Biochemist: What is the target, and where does the binder sit on it?

Structural biologist: It is a PepSY domain-containing protein from Bradyrhizobium. The modelled site spans a helix and neighboring strands and loops, mixing arginines with hydrophobic side chains.

Biochemist: The target sequence is: MRVTAVAMLISTAASAATVAREDDRERRDAVRRAVEAGDVLPLSQILPRLRGRVAGDVTGIDVERQRGRWRYEFRVIGRDGRVREVYVDARSGEIERIEEK

The starting nanobody, numbered sequentially rather than by an antibody scheme, is: QVQLQESGGGLVQAGGSLRLSCAASGRIDSDYAMGWFRQAPGKEREFVAAVRLSGGTTYYADSVKGRFTISRDNAKNTVFLQMNSLKPEDTAVYYCAGAKWFDDDGGLAIFDYWGKGTQVTVSS

Backbone model:
């Protein structure tokens, strides 16, 4: 289940946006609790580290939980204009996978 | 482990030029790219330029295009950054970096190996 952290230019139907907003709140609350418990690194710590070592632009952020593990998903536009998903383990802050969209 | 050593920093007047060098020791042949980042006081570190080790394709931040040129010495693990038409805004510590993660020919590299940095100061 994913949480979209940065969605600056979304204009969609009100009912669909309302449902997505409620799911986002629940996921964000769960991530906040995990950060407070020391189980994951906060996005405010991981994002600047990623931006400071990538030749590209971070344009989107999502978070998901699978099998008890939290993972950040960063959408990055490379200098060639291609979009990649960079998956970061939220507990360690280490890159797990890079995937072309 | 890879060790990166920068040289060539210094003080220069606006409009001047400097050439930075970065020598890599150890194994980086599994890396996708080498490049340069810079960090000005109070700011986040930002990408400047990179060169892909396979094929030699180069990439630049918009703020330095046309003024900076990255190149490498194929016979050595050395990259260079020629900085022309320098501006006070280019003042920063410049870090050489090596990519540990890469995805393809598309110009995305994620840098994990870092030099200690070399100071570049451009006076007005």
């Amino acid at each position: 289940m994913r949480v979209t952290a940065v969605a600056m230019l979304i204009s969609t139907a009100a009912s669909a946006a309302t449902v997505a907003r409620e799911d986002d709140r629940e996921r964000r609350d769960a991530v906040r609790r995990a950060v407070e418990a020391g189980d994951v690194l906060p996005l405010s710590q991981i994002l600047p580290r990623l931006r400071g070592r990538v030749a590209g632009d971070v344009t989107g952020i999502d978070v998901e939980r699978q099998r008890g593990r939290w993972r950040y998903e960063f959408r990055v536009i490379g200098r060639d204009g291609r979009v990649r998903e960079v998956y970061v383990d939220a507990r360690s802050g280490e890159i797990e996978r890079i995937e072309e969209k | 482990q890879v060790q990166l050593q920068e040289s060539g920093g210094g003080l220069v007047q606006a409009g001047g030029s400097l050439r930075l060098s970065c020598a890599a020791s150890g194994r980086i042949d599994s890396d996708y790219a080498m490049g340069w980042f810079r960090q000005a006081p109070g700011k986040e570190r930002e990408f400047v330029a990179a060169v892909r080790l396979s094929g030699g394709t180069t990439y630049y931040a918009d703020s330095v295009k046309g003024r900076f040129t990255i190149s490498r010495d194929n016979a050595k693990n050395t990259v260079f950054l020629q900085m022309n038409s320098l501006k006070p805004e280019d003042t920063a510590v410049y870090y050489c970096a090596g990519a540990k993660w890469f995805d393809d020919d598309g110009g995305l590299a994620i840098f994990d190996y870092w030099g200690k940095g070399t100071q570049v100061t451009v006076s007005s």

How do they meet?

Structural biologist: All the structures and binding outcomes here come from computation, not measurement. The binder's CDR3 pairs its backbone with target Arg53 and Ala55 and reaches across to Arg84, Ile95 and Ile98. Binder framework residues, including Phe37, Phe47 and Trp114, also rest on the target.

Biochemist: The first candidate makes the binder edits D103E and F111D. How does it fare?

Structural biologist: It is disfavored by the calculation. In the parent sequence, our best so far, binder Asp103 forms a salt bridge with target Arg84, while Phe111 lies against target Arg53 and shares a backbone hydrogen bond with it. The candidate has no reliable pose. Losing the ring may matter, but the edits cannot be separated.

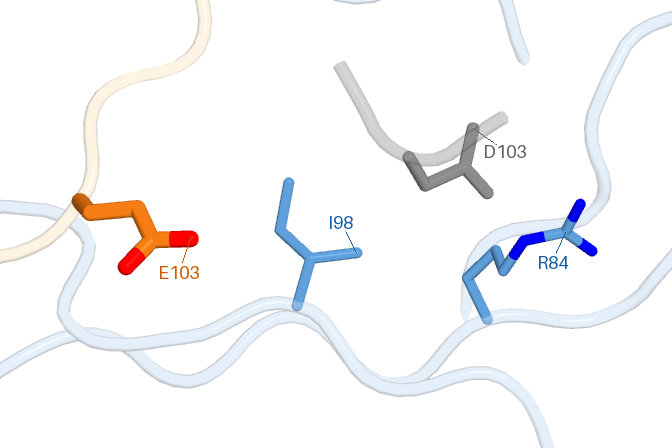
D103E overlaid on the parent pose near target Arg84 and Ile98, with the old side chain gray, the new one orange and target residues blue. Throughout, dashed lines are the polar contacts of just the one model drawn; the discussion ignores those that don't recur across predictions.

Biochemist: What about F111W alone?

Structural biologist: The predicted effect is negative. Phenylalanine fits against target Arg53, whereas the tryptophan version cannot be placed with confidence. Aromatic character alone seems insufficient, perhaps because the larger ring fits poorly.

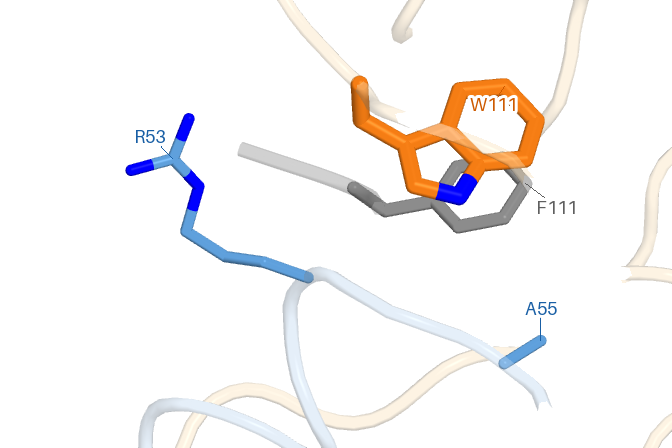
F111W beside target Arg53 and Ala55.

Biochemist: And W101M, also in CDR3?

Structural biologist: That is favored by the calculation and enters the parent sequence. Trp101 touches target Ile95 and Ile98, while Met101 has no lasting contact. Binder Phe102 now meets target Ile98, Glu44 meets target Pro48 and Tyr59 meets target Asp80, though Asp103 loses its packing against target Arg84. Removing the bulky ring may let the binder settle differently.

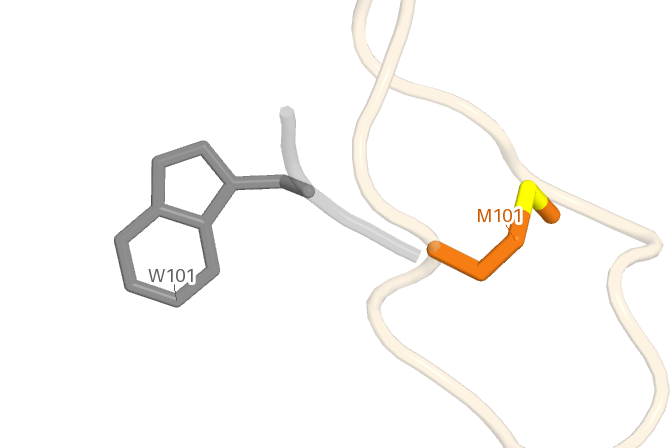
W101M with the old binder overlaid on the new pose and no target residue near enough to draw.

Biochemist: What happens with Y59N in CDR2, together with D103W?

Structural biologist: The calculation disfavors the pair. Binder Tyr59 rests on target Arg79 and Asp80, and Asp103 only grazes target Arg84. Asparagine offers less packing surface and tryptophan adds bulk, but without a dependable pose either explanation is conjecture.

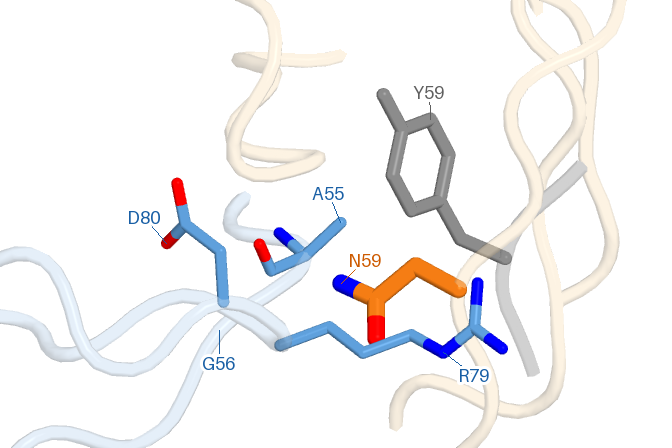
Y59N with target Ala55, Gly56, Arg79 and Asp80.

Biochemist: How do G107R and L108D do?

Structural biologist: Their predicted effect is strongly negative, and no convincing pose emerges. Binder Leu108 normally nestles against target Val54, Val76 and Arg84, so a carboxylate there would plausibly be costly to bury. Gly107 skims target Asp80 and Arg84, where an arginine could add crowding or repulsion.

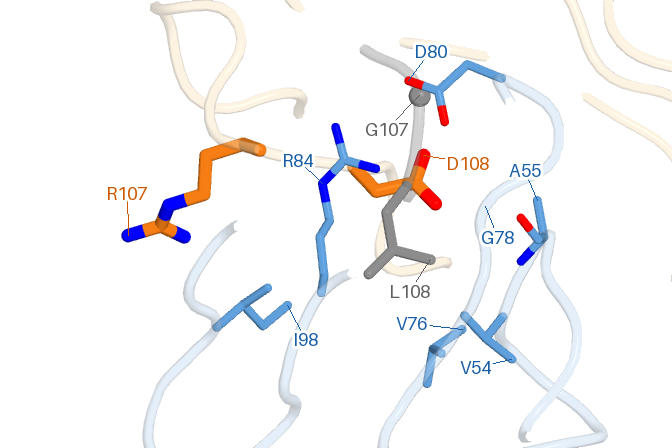
L108D and G107R overlaid on the parent pose, with target residues including Val54, Val76, Asp80 and Arg84.

Biochemist: What about F102E with A109L?

Structural biologist: This candidate is strongly favored by the calculation, and both edits carry forward. Leu109 keeps the backbone hydrogen bond to target Ala55 and adds packing against it. Glu102 gives up phenylalanine's contact with target Ile98. Elsewhere, binder Asp105 no longer sits near the like charge of target Glu100, and Ile110 leaves target Val54. Added packing and reduced repulsion could both contribute, so neither edit gets sole credit.

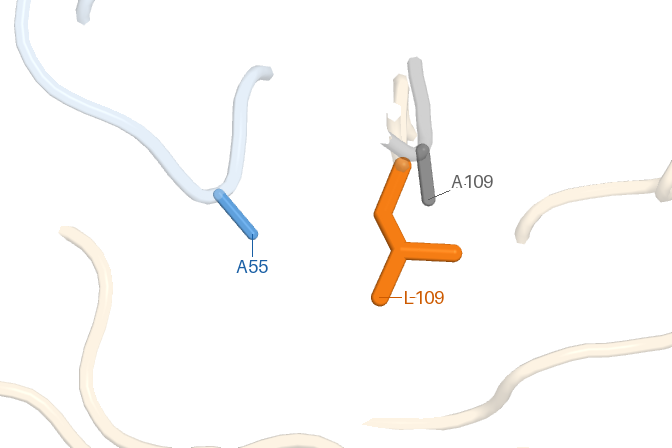
A109L beside target Ala55.

Biochemist: And D31S in CDR1 with G107P?

Structural biologist: The predicted effect is negative. Position 31 has no stable target contact either way. Pro107 brushes target Arg84 and Ile98, where glycine brushes Asp80 and Arg84, and binder Asp62 loses a salt bridge to target Arg79. Proline may constrain the loop enough to shift the binder.

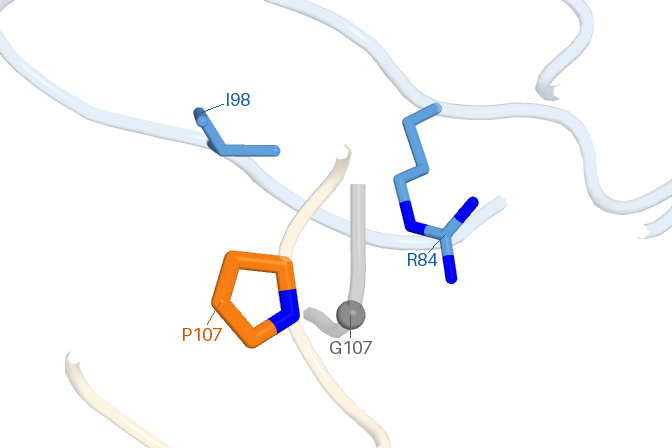
G107P near target Arg84 and Ile98.

Biochemist: What comes of D104S and L109F?

Structural biologist: They are strongly disfavored by the calculation. Phe109 retains both the backbone bond and the packing with target Ala55, while Ser104 loses a faint contact with target Ile98. Binder Tyr59 leaves target Asp80, and the backbone bond to target Arg84 passes from Gly106 to Asp105. These shifts do not readily explain so large a penalty.

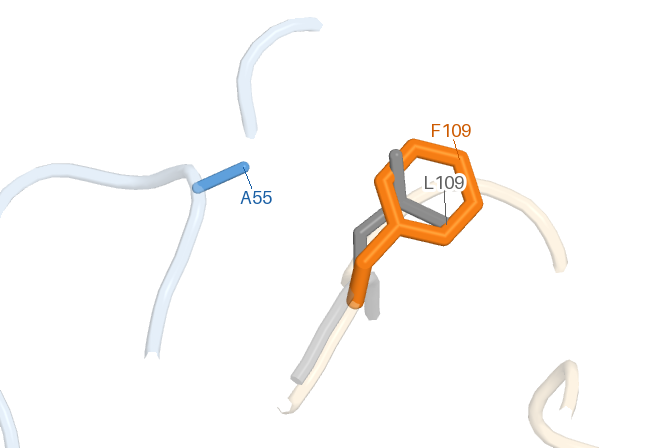
L109F beside target Ala55.

Biochemist: Suppose L109F comes with D29S instead?

Structural biologist: Again the predicted effect is strongly negative. Position 29, in CDR1, has no persistent target contact, Phe109 still engages target Ala55, and binder Leu108 trades target Val76 for Ile98. As the shared edit, L109F is the likely cause, perhaps through the ring's shape, though it never appears alone.

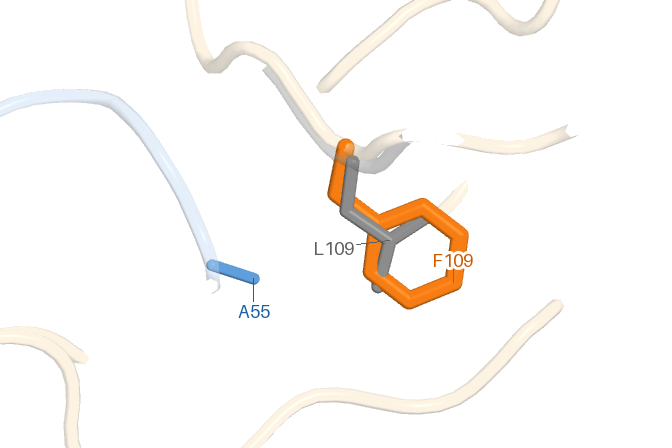
L109F in this candidate, with target Ala55.

Biochemist: What does D104E do by itself?

Structural biologist: Its predicted effect is neutral, so the parent sequence stays. Asp104 only brushes target Ile98, and Glu104 keeps the charge without a stable contact, suggesting that this touch matters little.

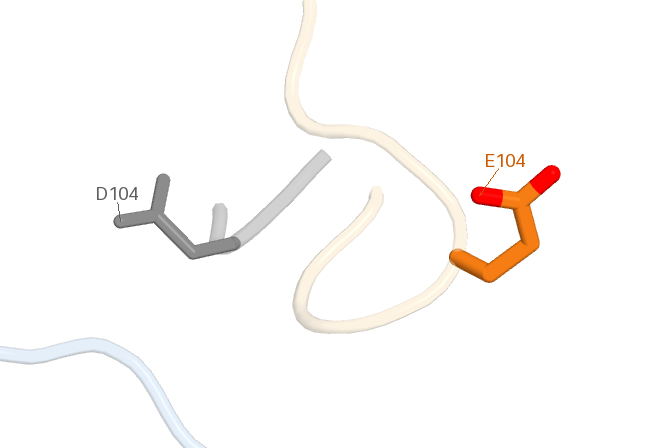
D104E with the old binder overlaid on the new pose and no target residue within drawing range.

Biochemist: And D104T with F111M?

Structural biologist: That pair is disfavored by the calculation. Thr104 still grazes target Ile98. Met111 preserves backbone hydrogen bonding to target Arg53 but loses the ring's packing, while binder Ile110 regains target Val54. I infer that a flat face against the arginine supplies something backbone bonds cannot.

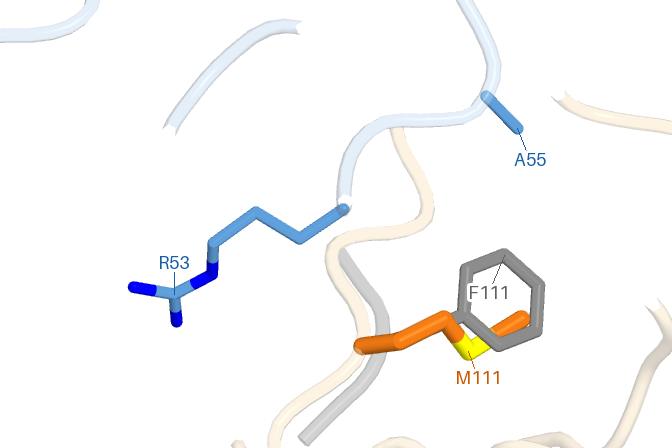
F111M with target Arg53 and Ala55.

Biochemist: How about G106E and F111Y?

Structural biologist: The calculation strongly disfavors them and gives no trustworthy pose. In the parent sequence, the Gly106 backbone bonds to target Arg84 and Phe111 lies against target Arg53. Glutamate might disturb the loop, or tyrosine's hydroxyl might fit poorly.

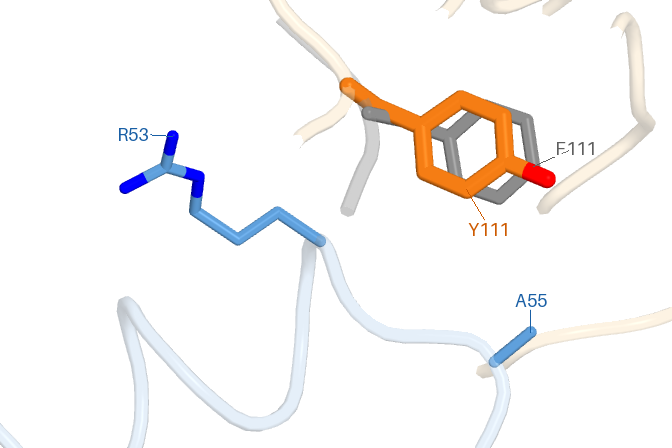
F111Y overlaid on the parent pose beside target Arg53 and Ala55.

Biochemist: What is the outcome for D104M with D112T?

Structural biologist: A negative predicted effect. The salt bridge from binder Asp112 to target Arg53 disappears, and neither new side chain holds a target contact. Binder Gly106 loses its bond to target Arg84, and Asp105 approaches target Glu100 again. New packing against target Ile98 and Val54 apparently does not compensate.

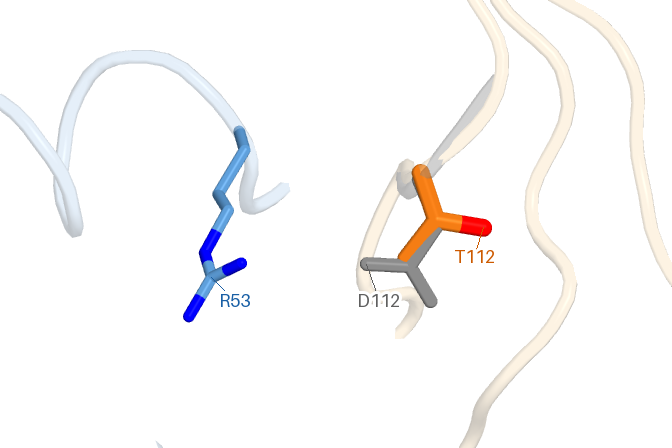
D112T beside target Arg53.

Biochemist: And D104G with D112S, at the same positions?

Structural biologist: The calculation is indifferent, and the parent sequence stands. Gly104 loses the light touch on target Ile98, and Ser112 only skims target Arg53. The salt bridge therefore looks dispensable here, so its loss alone is unlikely to explain the previous candidate.

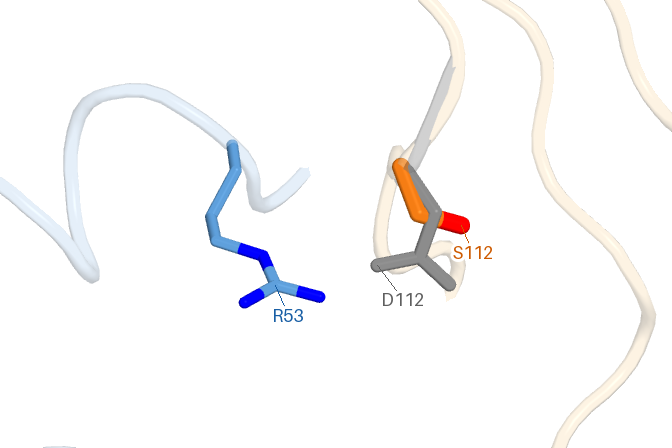
D112S near target Arg53, with the old binder overlaid on the new pose.

Biochemist: What about Y59F?

Structural biologist: It is neither favored nor disfavored, and is not kept. Phenylalanine covers target Arg79 and Asp80 as tyrosine does, suggesting that the hydroxyl adds little.

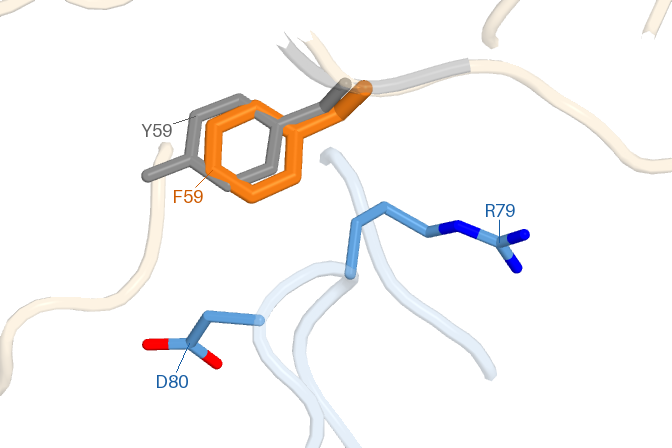
Y59F with target Arg79 and Asp80.

Biochemist: How does D104M fare with I110W?

Structural biologist: The predicted effect is strongly negative. Binder Ile110 sits among target Arg53, Ile95 and Ile98, whereas Asp104 hardly reaches that last residue. Tryptophan may overfill the space, but the pose is uncertain and D104M could contribute.

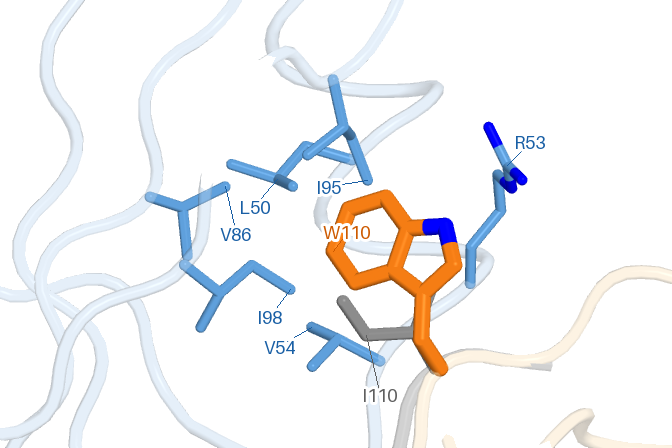
I110W among target Leu50, Arg53, Val54, Val86, Ile95 and Ile98.

Biochemist: And L108Q with I110L?

Structural biologist: These are heavily disfavored by the calculation, with no reliable placement. Glutamine brings a polar amide where Leu108 meets target Val54 and Val76, and leucine changes the branching where Ile110 meets target Ile95 and Ile98. Either could spoil the hydrophobic fit.

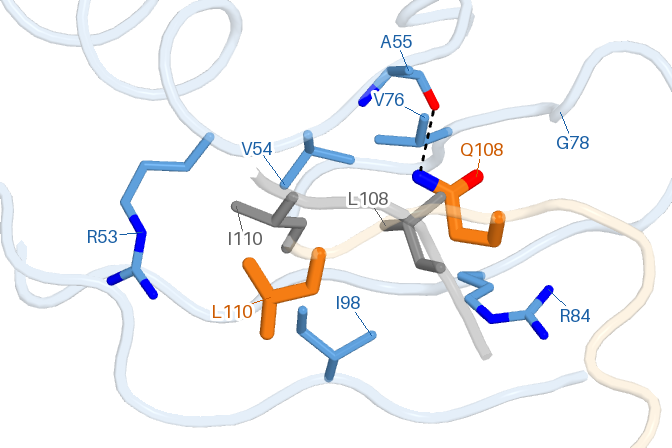
L108Q and I110L with target residues including Arg53, Val54, Val76, Arg84 and Ile98.

Biochemist: What do D105S and G106A do?

Structural biologist: Their predicted effect is positive, and both join the parent sequence. Ser105 grazes target Ile98 as aspartate does. Ala106 keeps the backbone bond to target Arg84 and adds packing against Ile98, while binder Gly107 gains its own backbone bond to that arginine. The added methyl and the removal of a charge from a loop near target Glu100 could each help.

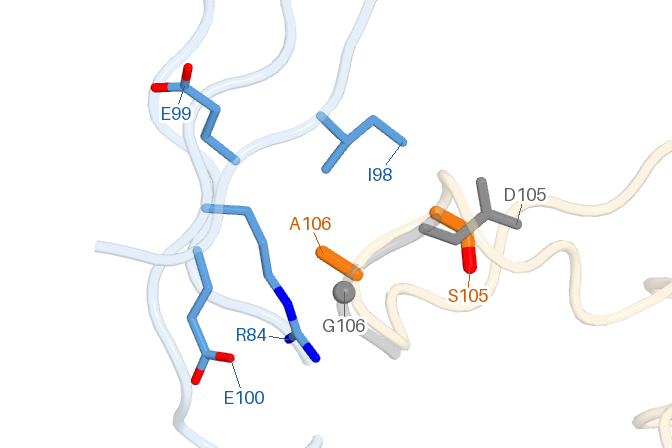
G106A and D105S near target Arg84, Ile98, Glu99 and Glu100.

Biochemist: Which design comes out best overall?

Structural biologist: The one carrying W101M, F102E, D105S, G106A and A109L. It is strongly favored over the start, and its predicted interface is confident. Its sequence is: QVQLQESGGGLVQAGGSLRLSCAASGRIDSDYAMGWFRQAPGKEREFVAAVRLSGGTTYYADSVKGRFTISRDNAKNTVFLQMNSLKPEDTAVYYCAGAKMEDDSAGLLIFDYWGKGTQVTVSS

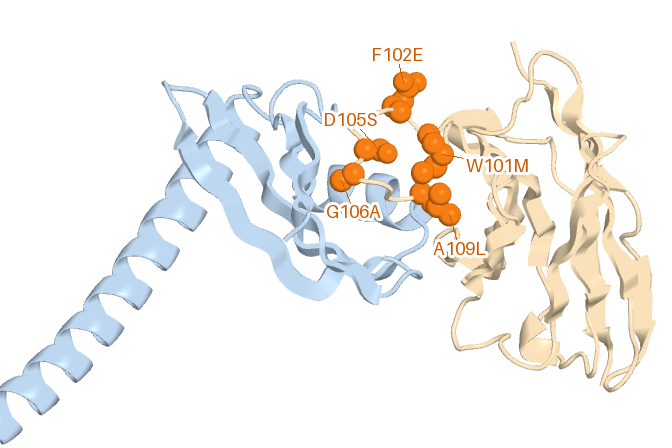
The final complex, with the target pale blue, the binder pale orange and side chains that differ from the start as orange spheres.

Biochemist: So what does this target want from a binder?

Structural biologist: The predictions favor a closely fitted hydrophobic stretch in CDR3: Leu108 against target Val54, Val76, Arg84 and Ile98, Leu109 on target Ala55, Ile110 against target Arg53 and Ile95, and Phe111 on target Arg53. Backbone bonds from positions 109 and 111 align that stretch. Just before it, they favor small residues at 105 to 107, with the Ala106 and Gly107 backbones bonding to target Arg84.

Around this core, either tyrosine or phenylalanine at binder position 59 suits target Arg79 and Asp80. Framework Phe37, Phe47 and Trp114 supply packing, and Glu44 and Asp62 supply salt bridges, though no edit tests them. Binder positions 101 and 102 need no direct contact, and 104 and 112 tolerate some substitutions.

The predictions argue against replacing Phe111, even with another aromatic. On the less certain evidence of paired edits, they also discourage proline at 107, polar side chains at 108, phenylalanine at 109 and a reshaped side chain at 110. Despite the site's many arginines, they favor well-fitted nonpolar surfaces and backbone hydrogen bonds in the core over added negative charge.